Engineer: The target is a bacterial OmpA-like domain-containing protein.

Target sequence: MKSVYEFARFLTNDLKEVAETLKAIPELRLRIVGHTDSTGTEEYNEKLSLERAEAVRNYLISEFGIAGTMLETEGKGEAEPMSDNSTPEGRAANRRVEFIKI

Starting minibinder: QPPFRRRILMPPELPPEASEAGERFVEFAERVLERVERLRRENGGRRLSEADFRRIRAESAAEEAALERVMRAAGANFEDAIAWLYQSLR

Here is the predicted structure of the unmutated complex.
């Protein structure tokens, strides 16, 4: 299920940019909100989305030294699609983690 | 301050990294990234156009076809993996 690739090279560059912003703005607080496509059950996707948000939080803490108090997590499962779940491109857009300023 | 990125695309379920399919996917992704980076350098660092991505994908077509066979044999959703890869590079 969980891919060892989720922190692959392509993902790491994006996470590095988020970490640099957090280091530059110590008062910044972010909520990390996970989302899935509609593949699988809603129950499964709620769990998966939270697990992904937690993995991103943990990665930011362990690899970039971000204070955990700067980061909250939430899983929305498949409930808030951005695009069409019937196409690969739409599913890719829906499989995302969003950073929301709090 | 530079614009804050608000979302990161997550991959679909991929084959295990230590499997043949996983290794081939990583190799393919790295070659595509090299092509993207080379073209960005040739463009003076400017953002690549959709025509640029069509060209890169055309250059990668034989490798993509070979990857497809290996990934499907492993039960992976090839279309979702490729869509994720290319969308993440934009």
């Amino acid at each position: 299920m969980k891919s060892v690739y989720e922190f692959a090279r392509f993902l790491t560059n994006d996470l590095k940019e988020v970490a640099e912003t957090l280091k530059a703005i110590p008062e910044l607080r972010l909520r990390i909100v996970g989302h899935t496509d509609s593949t699988g059950t809603e129950e499964y996707n709620e769990k998966l989305s939270l697990e992904r948000a937690e993995a991103v939080r943990n990665y930011l803490i362990s690899e970039f030294g971000i204070a955990g108090t700067m980061l909250e997590t939430e899983g929305k499962g498949e409930a808030e699609p951005m695009s069409d779940n019937s196409t690969p491109e739409g599913r890719a857009a829906n499989r995302r983690v969003e950073f929301i300023k709090i | 301050q530079p614009p804050f990125r608000r979302r990161i695309l997550m991959p679909p379920e991929l084959p295990p990294e230590a499997s043949e399919a996983g290794e081939r996917f990583v190799e393919f992704a790295e070659r595509v990234l090299e092509r993207v980076e080379r073209l960005r350098r040739e463009n003076g660092g400017r953002r690549l156009s959709e025509a640029d991505f069509r060209r890169i994908r055309a250059e990668s077509a034989a490798e993509e076809a070979a990857l497809e066979r290996v990934m499907r044999a492993a039960g992976a959703n090839f279309e979702d993996a490729i869509a994720w890869l290319y969308q993440s590079l934009r």

Analyst: All structures and outcomes here are computed predictions about the interface, not measurements.

Engineer: In the model, does changing binder Leu14 to Ser tighten or loosen the complex?

Analyst: Neither; the modelled complex holds about as well, so Leu14 stays. This loop leucine rests against target Tyr5, while the smaller serine only grazes target Glu6. That hydrophobic contact seems dispensable.

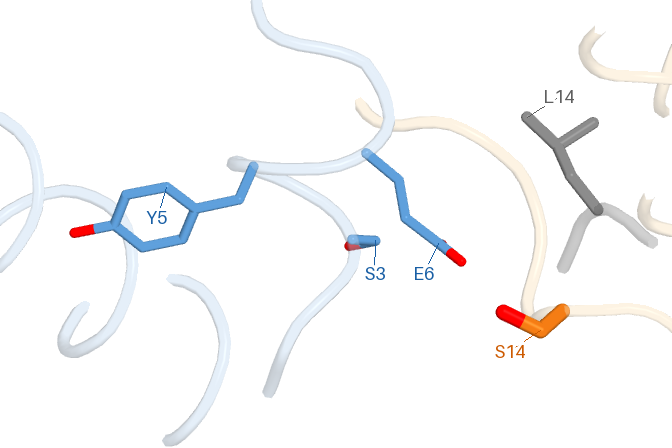
Leu14 to Ser near target Tyr5 and Glu6, with the old side chain gray, the new one orange and target residues blue. Dashes in these pictures mark polar contacts in a single prediction; the description keeps to bonds found in a majority of the models.

Engineer: Is Pro11 to Gln with Pro12 to Glu a gain or a loss?

Analyst: Seemingly a large loss, with no reliable binding arrangement predicted. Pro11's backbone hydrogen-bonds to target Arg52, and Pro12 leans on target Arg95. The rigid prolines may hold this loop in shape, though the candidate cannot separate their roles.

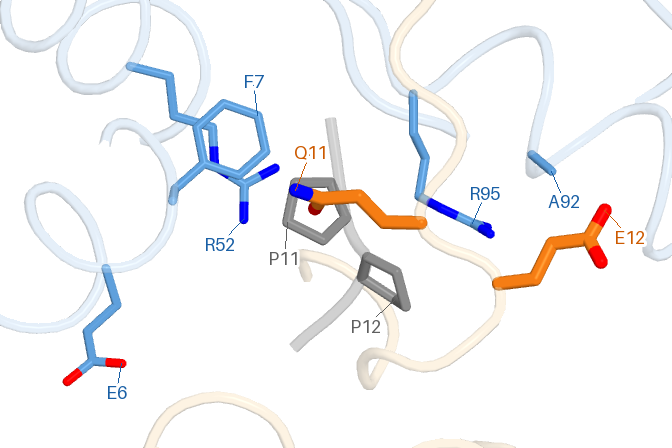
Pro11 to Gln and Pro12 to Glu, with target Arg52 and Arg95.

Engineer: Is the interaction likely to be reinforced by Pro3 to Leu?

Analyst: Yes, it is predicted to be reinforced, and this becomes the running best. Near the binder's N-terminus, proline has no lasting partner. Leucine reaches target Leu28 and Lys101, probably adding hydrophobic contact at the interface's edge.

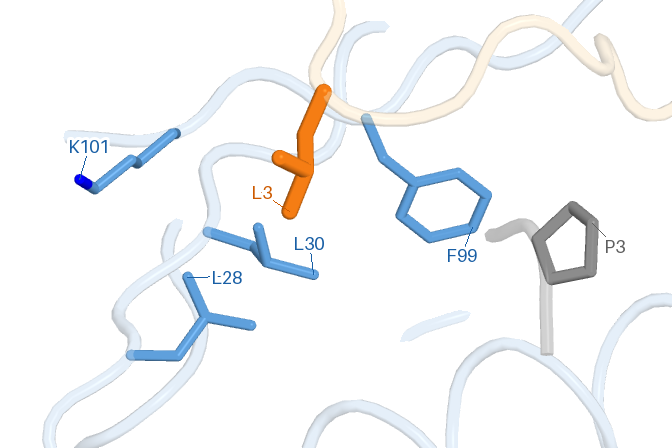
Pro3 to Leu near target Leu28 and Lys101, with the old binder overlaid on the new pose.

Engineer: What's the verdict on Ile8 to Pro?

Analyst: Unfavorable: weaker predicted binding, so Ile8 stays. This strand residue nestles among target Leu11, Asp14, Leu15 and Phe99. Proline keeps a backbone hydrogen bond with target Val97 but loses Asp14 and Leu15, and the binder shifts. Its short ring probably fills the site less well.

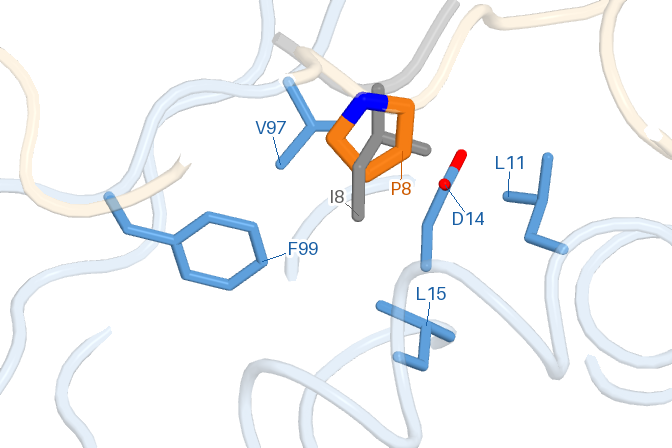
Ile8 to Pro among target Leu11, Asp14, Leu15, Val97 and Phe99.

Engineer: Does Glu30 to Lys retain, exceed or fall short of the running best's binding?

Analyst: It falls short in the prediction. Glu30, on the binder's first helix, forms a salt bridge with target Arg9. Lysine finds no stable partner and the binder sits differently, plausibly because the charge reversal removes that attraction.

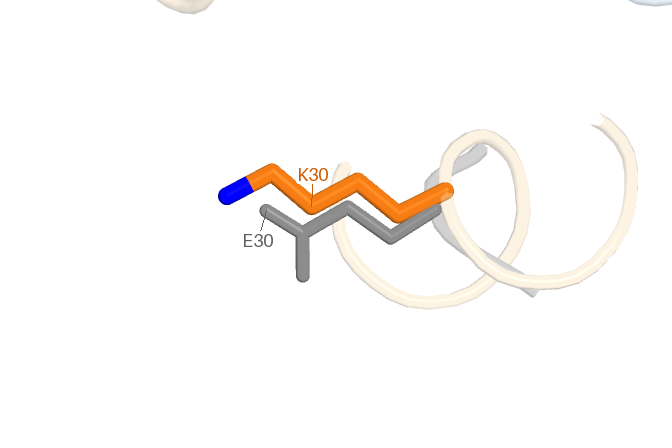
Glu30 to Lys, with the old binder overlaid on the new pose and no target residue close enough to draw.

Engineer: How would you rate Gln87 to Met?

Analyst: Beneficial, by the prediction, and it joins Leu3 in the running best. Glutamine, on the third helix, touches target Glu89 and hydrogen-bonds to its backbone. Methionine gives up that bond but covers target Ala92 and Ala93 as well as Glu89. A flexible nonpolar chain seems to suit this alanine patch.

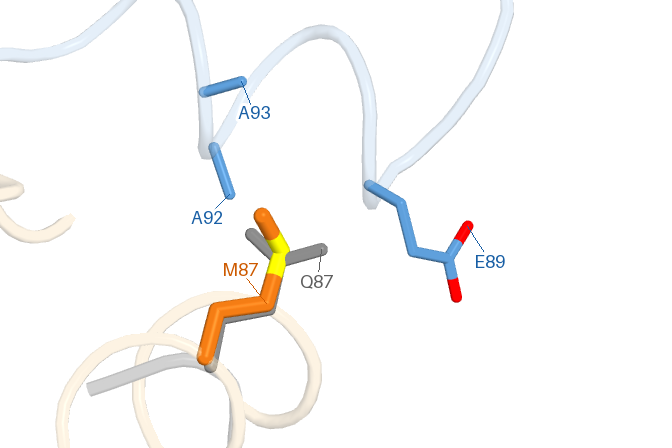
Gln87 to Met beside target Glu89, Ala92 and Ala93.

Engineer: Does Pro2 to Leu tighten or loosen the modelled complex?

Analyst: Neither appreciably, so Pro2 stays. Proline has no consistent target contact, and leucine merely brushes target Lys101, probably burying too little surface to matter.

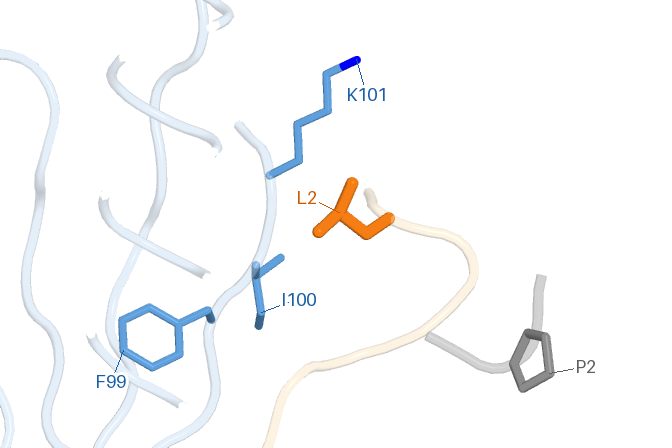
Pro2 to Leu near target Lys101, with the old binder overlaid on the new pose.

Engineer: Is Leu9 to Trp with Met10 to Gln a gain or a loss?

Analyst: A large predicted loss. Leu9 only skims the target, whereas tryptophan lies against target Ala93 and Arg96. Glutamine keeps Met10's contacts with target Arg95, Arg96 and Val97, but loses target Arg52 and one hydrogen bond to Arg95. Binder Phe25 and Trp84 also leave target Phe7. Either the added bulk or the added polarity could be responsible.

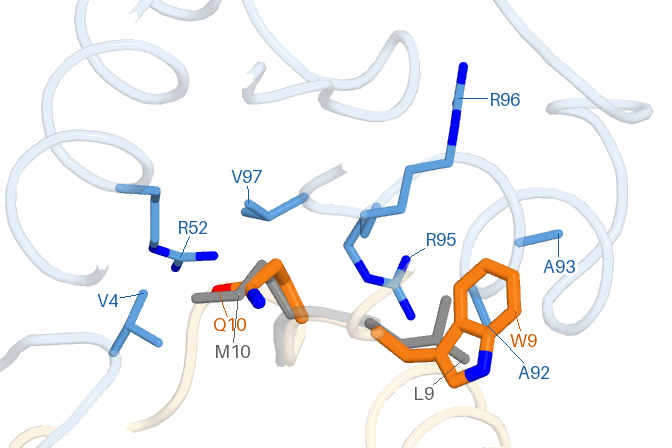
Leu9 to Trp and Met10 to Gln, with target Arg52, Ala93, Arg95, Arg96 and Val97.

Engineer: Is Arg6 to Phe likely to reinforce the interaction?

Analyst: No, the model leaves it about as is, and Arg6 stays. Phenylalanine trades a salt bridge with target Glu17 for packing against Glu17 and target Val18, perhaps an even exchange. The strand's backbone pairing with target Phe99 survives.

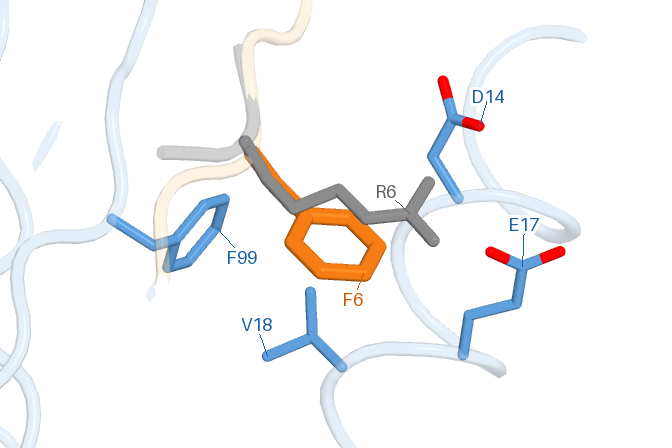
Arg6 to Phe beside target Glu17, Val18 and Phe99.

Engineer: What's the verdict on Met10 to Val with Ala83 to Arg?

Analyst: Strongly unfavorable: the prediction finds no convincing complex. Met10 spans target Arg52 and Arg95 through Val97, while Ala83 sits against target Pro88 and Glu89. Valine may be too short, or arginine too large; neither is isolated here.

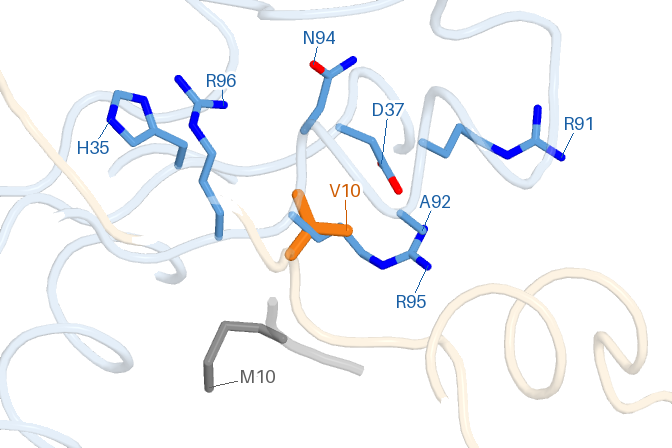
Met10 to Val near target Arg95 and Arg96, with the variant overlaid on the earlier design's pose.

Engineer: How does Ser19 to Pro with Leu39 to Arg compare with the running best?

Analyst: It exceeds it in predicted binding, and both substitutions carry forward. Neither first-helix position steadily touches the target, before or after, so direct contacts don't explain the gain. Elsewhere, binder Leu9, Pro11 and Glu13 pick up target Ala93, Phe7 and Leu48 respectively, but those also appear in candidates that bring no improvement.

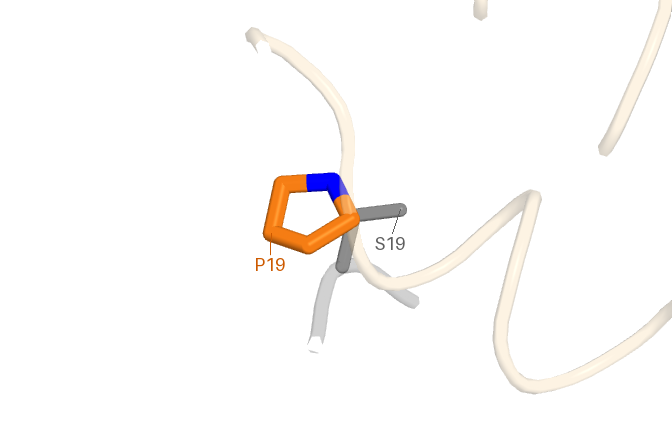
Ser19 to Pro, with the old binder overlaid on the new pose and no target residue close enough to draw.

Engineer: How would you rate Asp80 to Pro?

Analyst: Very harmful, the model suggests. From the third helix, Asp80 forms salt bridges with target Arg91 and Arg95, despite the like charge of target Asp37 nearby. Proline hardly reaches Arg95. Losing the charge pairing probably matters, and proline may also disturb the helix.

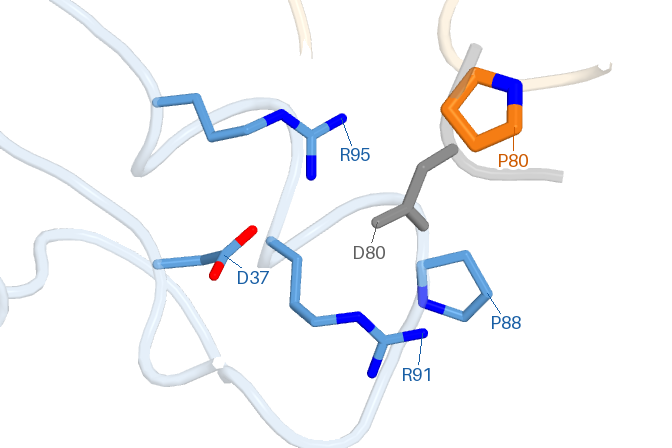
Asp80 to Pro near target Asp37, Arg91 and Arg95.

Engineer: Does Pro12 to Asp tighten or loosen the complex?

Analyst: It loosens the modelled complex greatly, leaving no dependable arrangement. Pro12 rests against target Arg95, yet both candidates placing an acid here fare badly. The ring's shape and rigidity seem worth more than a possible salt bridge.

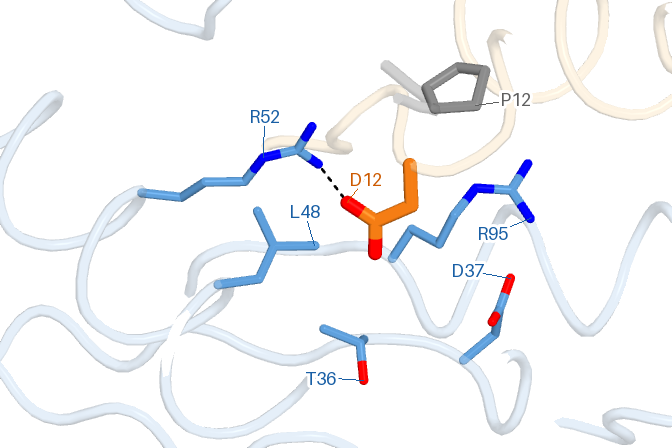
Pro12 to Asp near target Asp37, Arg52 and Arg95.

Engineer: Is Leu9 to Tyr with Met87 to Tyr a gain or a loss?

Analyst: Seemingly a wash in predicted binding, so neither is kept. Tyr9 adds target Arg96 to leucine's contact with Ala93, while Tyr87 keeps target Ala92 and Ala93 but loses Glu89. Both sites appear to accept an aromatic ring, though opposing effects could cancel.

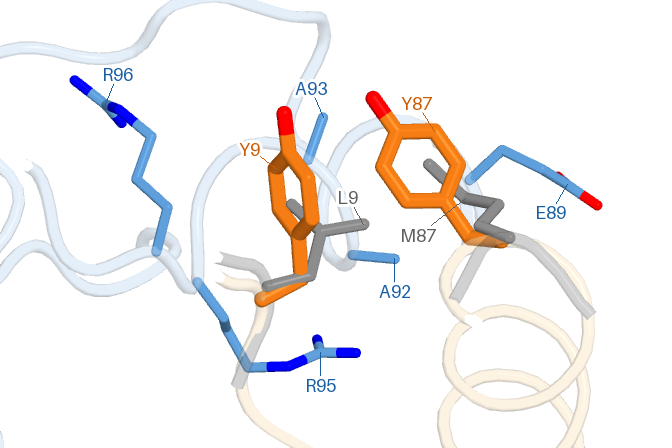
Leu9 to Tyr and Met87 to Tyr, with target Glu89, Ala92, Ala93 and Arg96.

Engineer: Is Asp80 to Phe likely to reinforce the interaction?

Analyst: No, it is predicted to undermine it severely, with no trustworthy placement of the binder. Like proline, phenylalanine cannot form salt bridges with target Arg91 and Arg95, which points to the negative charge as what this site needs.

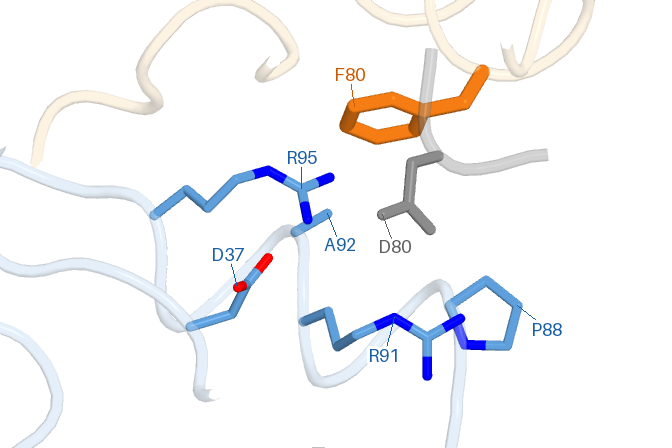
Asp80 to Phe near target Arg91 and Arg95.

Engineer: What's the verdict on Arg5 to Tyr?

Analyst: Indifferent: no real predicted change, so Arg5 stays. This strand arginine forms a salt bridge with target Glu98. Tyrosine hydrogen-bonds to that glutamate and lies against it, apparently an adequate replacement.

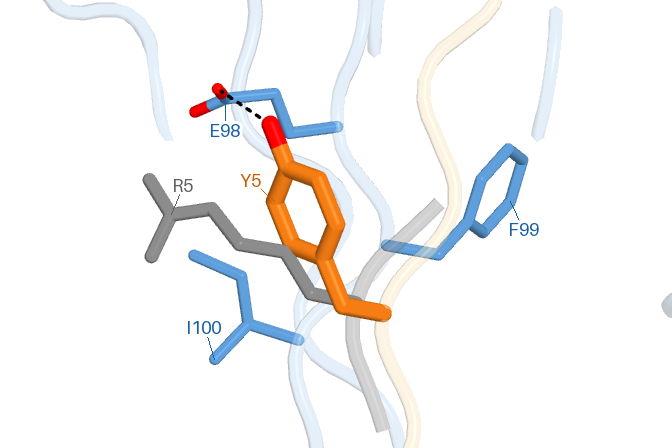
Arg5 to Tyr beside target Glu98.

Engineer: Does Val26 to Leu retain, exceed or fall short of the running best's binding?

Analyst: It roughly retains it in the model, and Val26 stays. Both side chains meet target Phe7 from the first helix, and the extra carbon seems to add little.

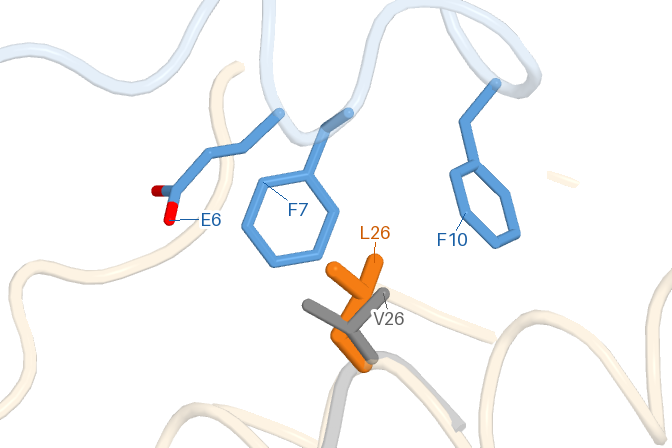
Val26 to Leu beside target Phe7.

Engineer: Which design is best overall?

Analyst: The one combining Pro3 to Leu, Ser19 to Pro, Leu39 to Arg and Gln87 to Met. Its interface is confidently modelled, and its predicted binding is far better than the starting design's.

Final sequence: QPLFRRRILMPPELPPEAPEAGERFVEFAERVLERVERRRRENGGRRLSEADFRRIRAESAAEEAALERVMRAAGANFEDAIAWLYMSLR

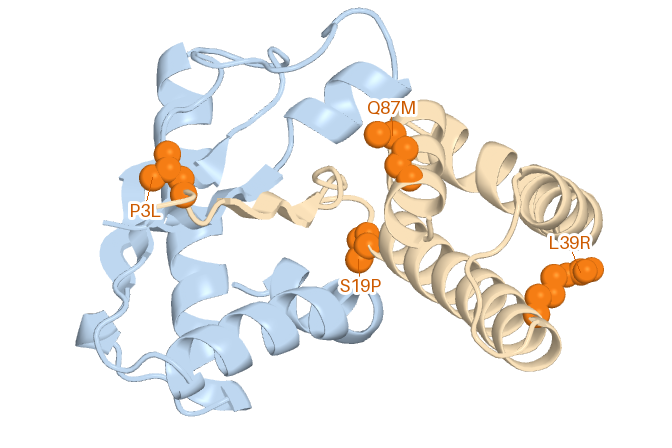
The final complex, with the target pale blue, the binder pale orange and side chains that differ from the start as orange spheres.

Engineer: What does this target want from a binder?

Analyst: The predictions favor a binder strand whose backbone pairs with target Val97 and Phe99, with a branched hydrophobic residue at binder position 8. They favor keeping the Met10, Pro11 and Pro12 loop beside target Arg52 and Arg95, although only Pro12 is changed on its own. Position 80 appears to need an acid facing target Arg91 and Arg95.

Nonpolar side chains are favored at position 3, near target Leu28 and Lys101, and at 87, over target Ala92 and Ala93. Hydrophobic helix residues, including binder Phe25, Val26 and Trp84, cover target Phe7 and Phe10. Binder positions 2, 5, 6, 14 and 26 tolerate the substitutions tried.

The predictions argue against proline at 8, an acid at 12, lysine at 30 and an uncharged replacement for Asp80.